# A three-helix minibinder against an Imperialibacter Rieske domain-containing protein

Target sequence: MIAPIQIWNRVTYPTINSIFAVGLVDMILKKFSWHLWLLIFVLGWSACAPDPSCSDIYLPYVTASFYTVNDAGVETVESVQLDSLWADDADTLLYADTTLSIYGLYVNPEAASTTYHFCLNDTCNSVTFMYDRKEYLISPECGPRFRFQNLTTGFEGFYDSVIVNKPELTLLGEVNVKIYR

Starting minibinder sequence: QPPSLFQRMLDYPPPEEVLRNIAENIEEFREKYEEIGGDSEEGKAKKEELEKLHKALLEMHIHLYKQALKKQ

Backbone model:
């Protein structure tokens, strides 16, 4: 049982900020008249309405990890060397001369799909990421945001398979795509 | 004539706000995982895998940012 969490919530923000704020108020009350105390309280109350957070876990990212399967059927994450990694819709090499087990990939937020080329030693495998773009309203202050979901894939080349593990493009959870080579 | 949004995202990724959002989401996710069952061996292994995933995303953004600086 975690009783401190219950008590902590009831004492609203019993953090260092709460302790510091109480100490500061105490010092001000000793130096100022009652009228000035009321003014400080009013000013503090106006500053207590922080802007709502507009941060979002939904970004146009796909994460892809590479796996091998041994003779016993055990899947193992593997580091893969690439000379280059680039998308059809852009002129930028997202990676060059890199070795990673997980590759993060922007997808085109203005298209329904993005194709990436994973190249090593003049051999390229292409993977096409297909997704839906849906509008959501986080809050009136933040305005609409776009979410990317229903991820599906196609591939061409020498990979054994490309499997969608998590179809929502979020920063939370697991990799979106597993590439078995 | 102007580059597409996608091209701009690759050439000039938003470094500080994106990095902060990733870091905040990692911490929020870690807290949720501990709440659900972070003491089990399976839960600990899953948490470690997810931390590696988010660290890889941060490294990608840092890499792209360094590439953009070299082009200046």
């Amino acid at each position: 049982m975690i009783a401190p969490i219950q008590i902590w919530n009831r004492v609203t923000y019993p953090t260092i900020n709460s302790i510091f704020a109480v100490g500061l108020v105490d010092m001000i009350l000793k130096k100022f008249s009652w009228h000035l105390w009321l003014l400080i309280f009013v000013l503090g109350w106006s500053a207590c309405a922080p802007d709502p957070s507009c941060s979002d876990i939904y970004l146009p990212y796909v994460t892809a990890s590479f796996y091998t399967v041994n003779d016993a059927g055990v899947e193992t994450v593997e580091s893969v060397q690439l000379d280059s990694l680039w998308a059809d819709d852009a002129d930028t090499l997202l990676y060059a001369d890199t070795t990673l087990s997980i590759y993060g990939l922007y997808v085109n937020p203005e298209a329904a799909s993005t194709t990436y080329h994973f190249c090593l030693n003049d051999t390229c495998n292409s993977v096409t990421f297909m997704y839906d773009r849906k509008e959501y309203l986080i809050s009136p202050e933040c305005g609409p945001r776009f979410r990317f979901q229903n991820l599906t894939t196609g591939f061409e080349g020498f990979y054994d398979s490309v499997i969608v593990n998590k179809p929502e493009l979020t920063l939370l959870g697991e990799v979106n795509v597993k590439i078995y080579r | 004539q102007p580059p597409s949004l996608f091209q701009r995202m690759l050439d000039y990724p938003p470094p500080e706000e994106v990095l902060r959002n990733i870091a905040e989401n990692i911490e929020e996710f870690r807290e949720k995982y501990e709440e659900i069952g972070g003491d089990s061996e399976e839960g600990k292994a899953k948490k470690e895998e997810l931390e590696k995933l988010h660290k890889a995303l941060l490294e990608m953004h840092i890499h792209l940012y360094k590439q953009a600086l070299k082009k200046q």

The site combines β-strands with adjoining loops. The binder's first helix lies against the target's Ala87–Leu94 and Tyr106–Glu110 stretches. Its second helix reaches target Leu172 and Gly173, and its third crosses strands bearing target Tyr61, Tyr95 and Ile102. All structures and outcomes here come from computation, with no affinity measured.

Mutations always refer to the binder. Each design is made from, and compared with, the running best, initially the starting sequence.

## The first helix and the strand face

Design 1 changes phenylalanine 6 to lysine, proline 13 to leucine and lysine 46 to glutamate. The predicted effect is strongly negative, and no reliable pose emerges. Binder Phe6 had nestled among target residues including Ala87, Ala90, Tyr106 and Pro109, a likely poor setting for a charge. Lys46, in the third helix, had formed a salt bridge with target Glu174, which glutamate cannot keep. The loop residue Pro13 had no lasting contact. The three effects cannot be separated.

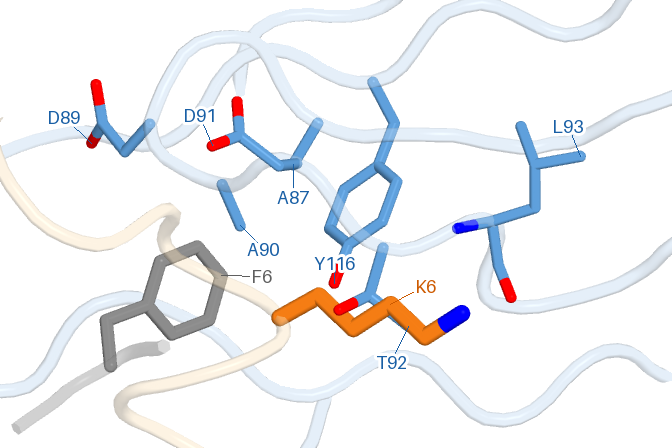
Phenylalanine 6 to lysine, overlaid on the earlier pose near target Ala87, Asp89 and Ala90, with the old side chain gray, the new one orange and target residues blue. Dashes in these pictures mark polar contacts in a single prediction; the text counts only contacts that most of the models share.

Design 2 changes leucine 10 to alanine, and the modelled interaction gets weaker. This first-helix leucine had rested against target Thr92, Leu94 and Tyr106, and without it the binder's placement is uncertain. A methyl group is probably too small to cover this patch.

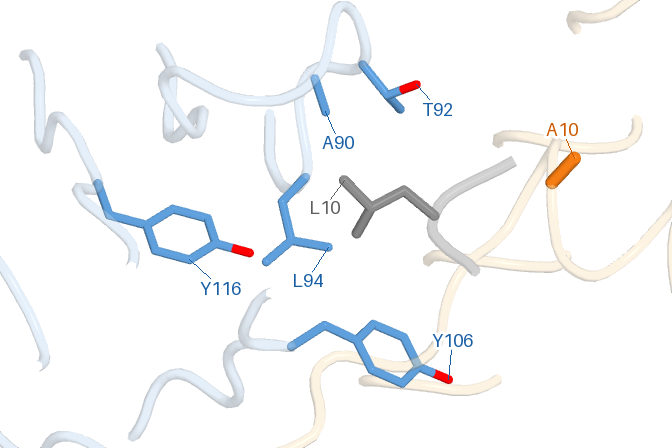
Leucine 10 to alanine, overlaid on the earlier pose beside target Thr92, Leu94 and Tyr106.

With leucine 57 to lysine in design 3, the modelled interaction gets much stronger. This third-helix position gives up packing against target Thr63 and hydrogen-bonds to the backbone of target Gly173. The binder shifts: its Glu28 now packs against target Leu172 and also bonds to the Gly173 backbone, while its Phe29 leaves Gly173 and its Leu64 leaves target Leu94. Lysine's long, flexible chain plausibly delivers a hydrogen-bond donor to a loop that leucine cannot engage this way. This design becomes the running best.

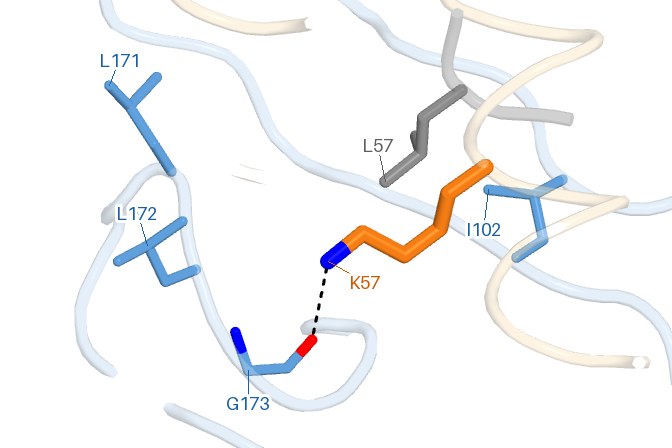
Leucine 57 to lysine, with the old binder overlaid on the new pose, near target Ile102, Leu171, Leu172 and Gly173.

Design 4 combines lysine 57 to leucine, methionine 60 to phenylalanine and leucine 64 to tyrosine, all in the third helix. Its predicted effect is strongly negative, with no dependable pose. The reversion removes the donor to target Gly173. Binder Met60 had lain across target Thr63 and Ile102–Gly104, and Leu64 against target Tyr106. Rigid rings may fit these places poorly, though neither is tested alone.

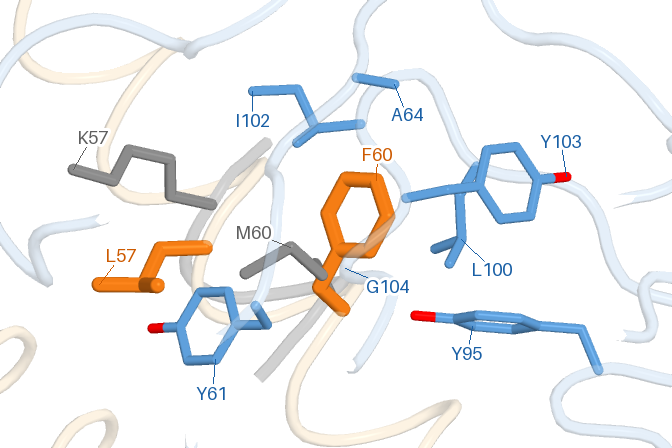
Methionine 60 to phenylalanine and lysine 57 to leucine, overlaid on the earlier pose near target Tyr61, Ile102, Tyr103 and Gly104.

## The margins of the site

In design 5, glutamate 16 to asparagine, leucine 53 to methionine and histidine 63 to phenylalanine leave the modelled interaction essentially unchanged. Position 16, in the second helix, makes no persistent contact either way. In the third helix, Met53 only grazes the target, as leucine did, and Phe63 keeps histidine's packing against target Tyr95 and Thr98, suggesting that either ring serves. The mutations are not retained.

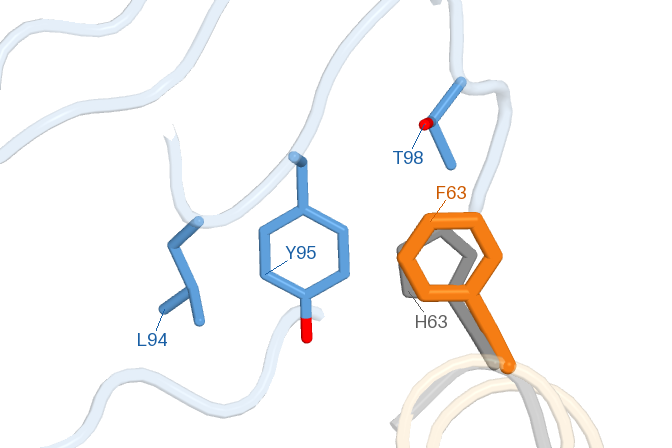
Histidine 63 to phenylalanine, with the old binder overlaid on the new pose, beside target Leu94, Tyr95 and Thr98.

Design 6 changes glutamate 17 to isoleucine, with a neutral predicted effect. This second-helix position trades a glancing contact with target Leu59 for packing against target Tyr58. Hydrophobic contact at this edge apparently adds little, and glutamate stays.

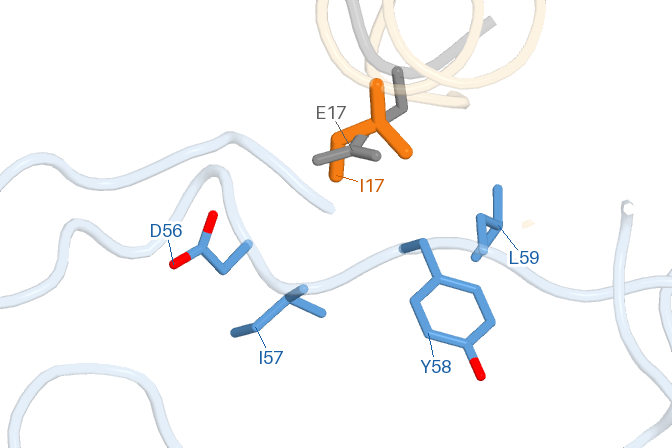
Glutamate 17 to isoleucine beside target Tyr58 and Leu59.

Design 7 changes aspartate 11 to tyrosine, glutamate 24 to tryptophan and lysine 71 to tyrosine; the predicted effect is negative. In the first helix, Tyr11 keeps aspartate's hydrogen bond to target Thr92 and adds packing and backbone bonds at Asp91–Thr92. In the second, Trp24 packs against target Tyr13 and Leu171, where glutamate made only slight contact with Leu171 and Leu172. Position 71, at the binder's end, still just brushes Thr92. However, binder Gln7 loses its bonds to Asp91 and Thr92, and Phe6 leaves target Ala90. The new contacts may come at the expense of better ones.

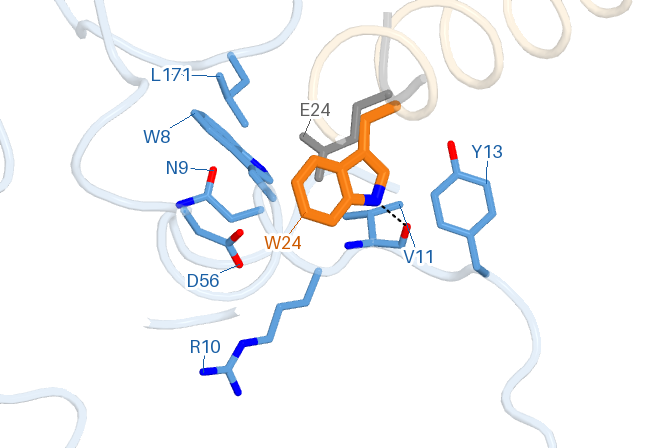
Glutamate 24 to tryptophan near target Tyr13 and Leu171.

## Hydrophobic packing along the helices

When design 8 changes methionine 9 to aspartate, the modelled interaction gets much weaker. Methionine, in the first helix, had packed against target Leu59 and Pro109. In the shifted pose, aspartate lies close to target Asp91, and binder Leu5, Phe6 and Gln7 lose packing, despite gains at Pro13 and Glu17. Lost hydrophobic contact and repulsion between like charges probably both contribute.

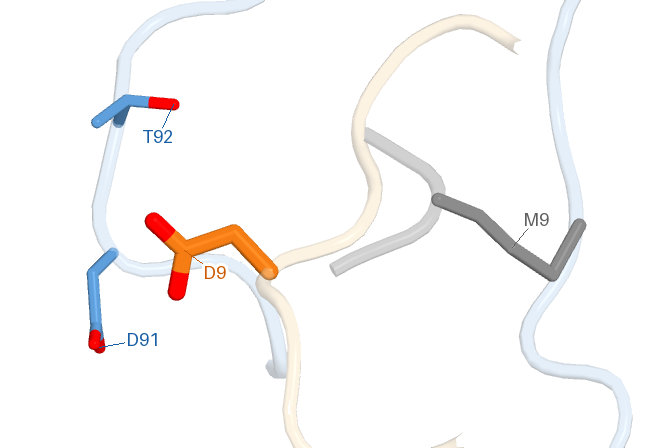
Methionine 9 to aspartate, with the old binder overlaid on the new pose, near target Asp91 and Thr92.

Design 9 carries leucine 10 to isoleucine, glutamate 17 to aspartate and leucine 64 to arginine. The predicted effect is strongly negative. Position 10 exchanges target Thr92 and Tyr106 for Leu94, the shorter Asp17 no longer reaches target Leu59, and position 64 moves from Tyr106 to target Tyr95. Binder Leu5 also leaves target Glu110. A charge among aromatic residues may be costly, but arginine's share is not isolated.

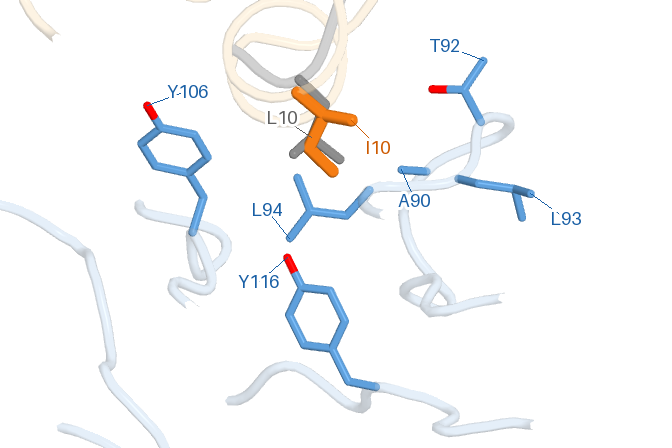
Leucine 10 to isoleucine among target Thr92, Leu94 and Tyr106.

Design 10 changes alanine 56 to tyrosine, methionine 60 to leucine and histidine 61 to valine. The modelled interaction gets far weaker, and the binder has no well-defined placement. In the third helix, Ala56 had packed against target Ile102, Met60 had spanned the adjacent strand surface, and His61 had hydrogen-bonded to target Tyr61. Tyrosine may crowd the first site, or branched leucine may fit the second less well than methionine.

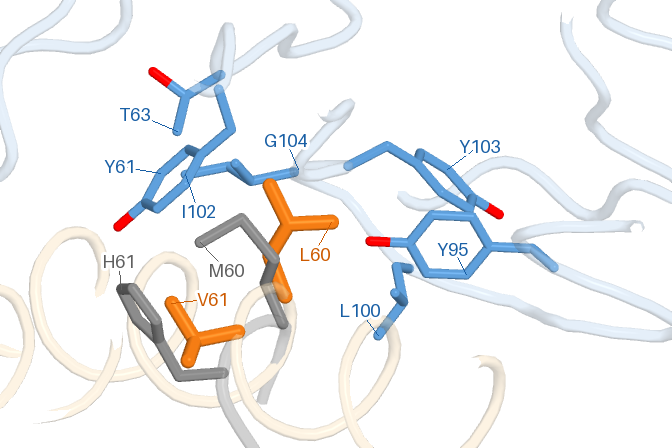
Methionine 60 to leucine and histidine 61 to valine, overlaid on the earlier pose near target Tyr61, Thr63 and Ile102.

Design 11 brings together leucine 10 to isoleucine, valine 18 to isoleucine and histidine 61 to leucine, and the predicted effect is positive. Ile10 keeps target Thr92 and Tyr106 and adds Ala90 and Leu94. Ile18, in the second helix, remains a light contact. Leu61 gives up the hydrogen bond to target Tyr61 and packs against target Leu171, while binder Asn21 takes over as Tyr61's partner. Binder Met60 trades target Thr63 for Leu100. Better hydrophobic fit with the polar group still satisfied is a plausible explanation, but no single mutation earns the credit, and Ile10 also appears in design 9. All three are carried into the new running best.

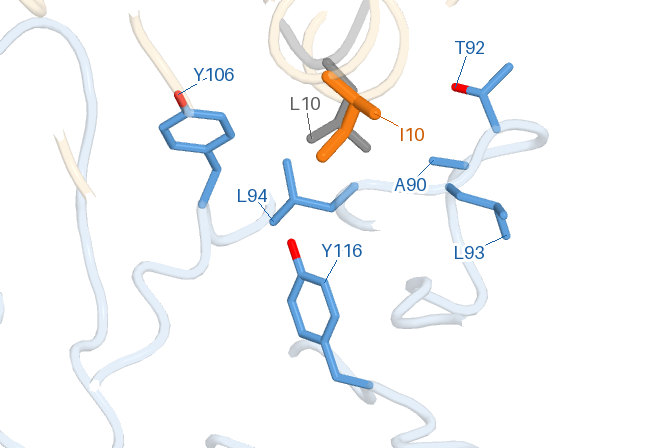
Leucine 10 to isoleucine among target Ala90, Thr92, Leu94 and Tyr106.

Isoleucine 18 to leucine, in design 12, has no appreciable predicted effect. Leucine packs against target Leu59, whereas isoleucine lightly touched Leu59, Tyr61 and Tyr106. Branching seems unimportant here, and isoleucine is kept.

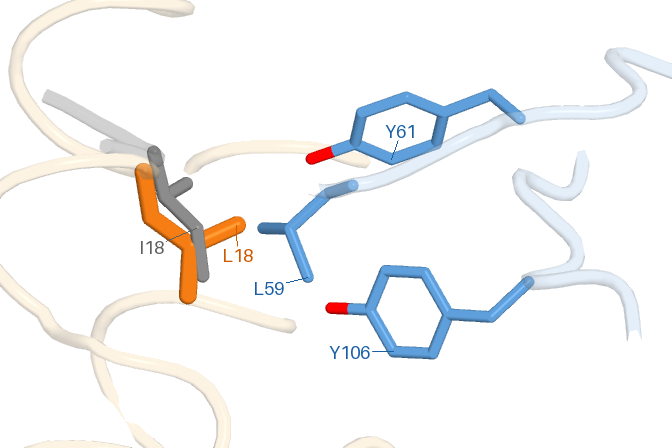
Isoleucine 18 to leucine near target Leu59, Tyr61 and Tyr106.

## Around target Thr92, Ile102 and Tyr106

Design 13 changes glutamine 7 to phenylalanine, alanine 56 to methionine and leucine 64 to tryptophan. The modelled interaction gets much weaker, leaving no trustworthy pose. Phenylalanine cannot reproduce the first-helix glutamine's hydrogen bonds to target Thr92 and the Asp91 backbone. The other mutations add bulk where the binder already met target Ile102 and Tyr95. Any of them could be responsible.

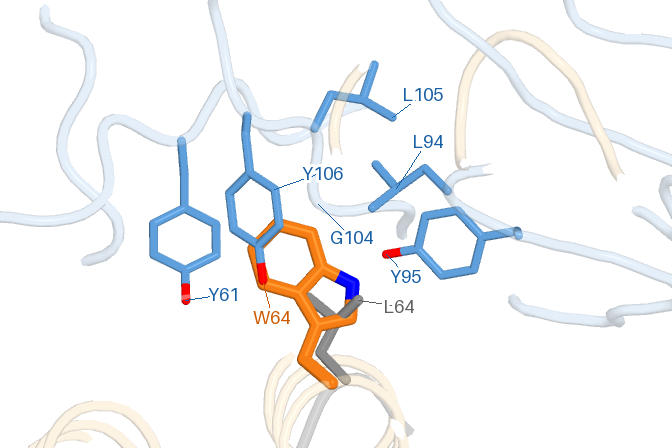
Leucine 64 to tryptophan, overlaid on the earlier pose near target Tyr61, Tyr95 and Tyr106.

For design 14, isoleucine 10 to phenylalanine, the predicted effect is negative. The ring retains target Ala90 but loses Thr92, Leu94 and Tyr106. The binder moves, gaining contacts at its Asn25 and Leu53 but breaking the bonds from Gln7 to target Thr92 and from Asn21 to target Tyr61. Together with the alanine result, this suggests a space suited to a medium-sized aliphatic side chain.

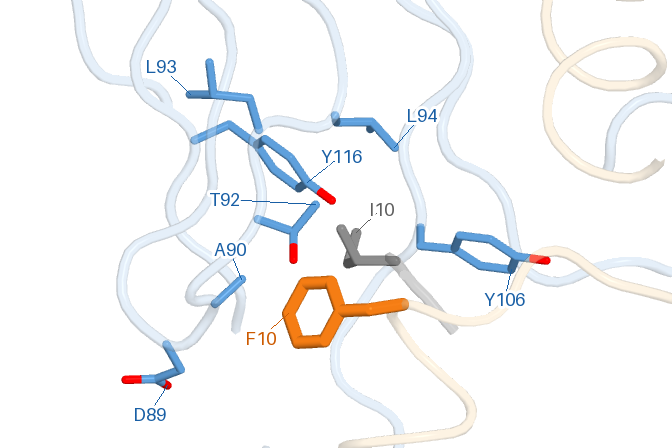
Isoleucine 10 to phenylalanine near target Ala90, Thr92, Leu94 and Tyr106.

Design 15 combines alanine 56 to lysine, lysine 57 to leucine and glutamate 59 to phenylalanine in the third helix. Its predicted effect is strongly negative, and the pose is unresolved. Leu57 cannot maintain lysine's backbone bonds, which now reach both target Leu171 and Gly173, so design 3 makes it a likely contributor. Lys56 adds bulk and charge at the position facing target Ile102, while Glu59 had only skimmed target Leu100.

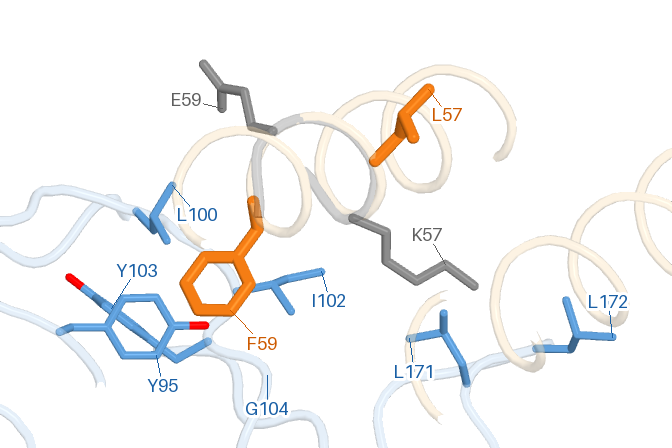
Lysine 57 to leucine and glutamate 59 to phenylalanine, overlaid on the earlier pose near target Leu100, Ile102 and Leu171.

Design 16 changes phenylalanine 6 to tryptophan, and the modelled interaction stays about level. Tryptophan keeps target Tyr106–Asn108 and Thr114 but loses Ala87, Asp89, Ala90 and Pro109. As the pose shifts, binder Gln7 loses its hydrogen bonds, while Gln67 gains bonds to the backbone of target Leu93 and Leu94. These changes appear to offset one another, and phenylalanine remains.

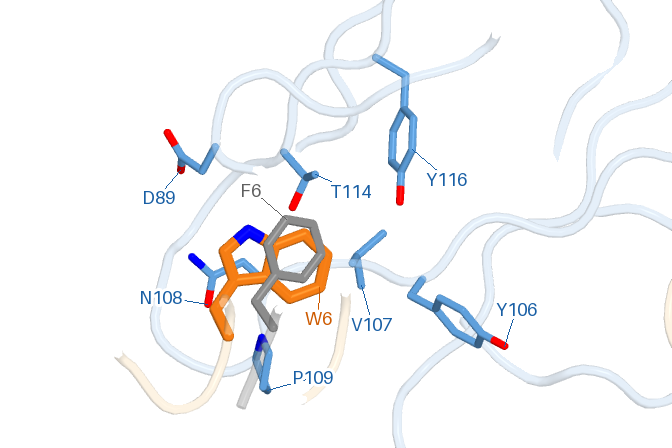
Phenylalanine 6 to tryptophan beside target Tyr106, Val107, Asn108 and Thr114.

In design 17, isoleucine 10 to leucine, isoleucine 18 to valine and leucine 64 to lysine make the modelled interaction weaker. Leu10 loses target Ala90, and Val18 has no sustained contact. Lys64 replaces packing against target Tyr95 with a hydrogen bond to it, and also engages target Tyr61 and Gly104. The binder shifts, its Pro13 and Pro14 lose packing, and its Asn21 no longer bonds to Tyr61. The added bonds apparently fail to repay these losses, which cannot be assigned to one mutation.

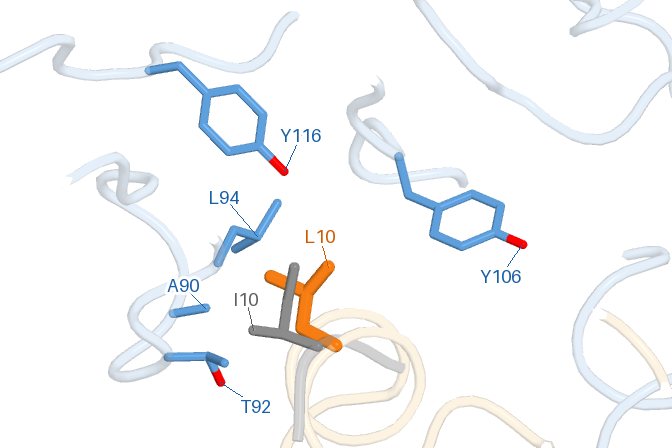
Isoleucine 10 to leucine, with the old binder overlaid on the new pose, among target Ala90, Thr92, Leu94 and Tyr106.

Design 18 changes methionine 9 to asparagine, glutamate 28 to serine and methionine 60 to lysine. The predicted effect is strongly negative, with no credible pose. Met9 had packed against target Pro60 and Pro109, and Met60 against target Leu100 and Ile102–Gly104; both become polar. Serine is probably too short to reproduce Glu28's contacts with target Leu172 and Gly173. Their separate contributions are unknown.

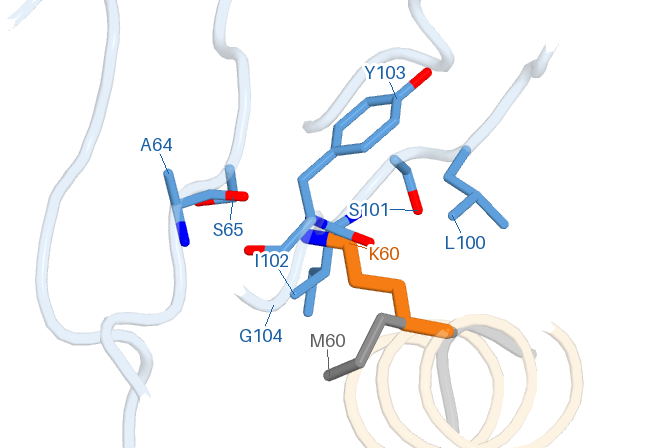
Methionine 60 to lysine, overlaid on the earlier pose near target Leu100, Ile102, Tyr103 and Gly104.

## The complete interface

The best overall is design 11, which differs from the start by leucine 10 to isoleucine, valine 18 to isoleucine, leucine 57 to lysine and histidine 61 to leucine. Its modelled interaction is much stronger than the starting design's, and its interface is confidently predicted.

Final sequence: QPPSLFQRMIDYPPPEEILRNIAENIEEFREKYEEIGGDSEEGKAKKEELEKLHKAKLEMLIHLYKQALKKQ

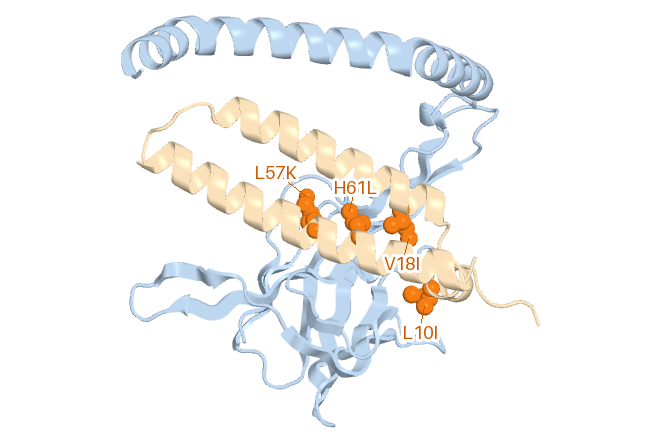
The final complex, with the target pale blue, the binder pale orange and side chains that differ from the start as orange spheres.

The predictions favor a hydrophobic first helix: an aromatic residue at binder position 6, methionine at 9 and a medium-sized aliphatic residue at 10, with Gln7 and Asp11 hydrogen-bonding alongside to target Thr92. Single mutations argue against aspartate at 9 and against alanine or phenylalanine at 10.

Across the site, the clearest predicted gain comes from binder Lys57 bonding to the backbone of the target's Leu171–Gly173 loop, with Glu28 alongside. Binder Leu61 packs against this loop while Asn21 pairs with target Tyr61.

Against the strands, the predictions favor keeping the binder's small Ala56, flexible Met60 and aliphatic Leu64. Every design replacing one of these fares worse, although always with other mutations present, so bulk or charge there is a suspected liability. Positions 16, 17, 18, 53 and 63 appear more tolerant, and extra contacts bring no predicted benefit where they displace the established packing and hydrogen bonds.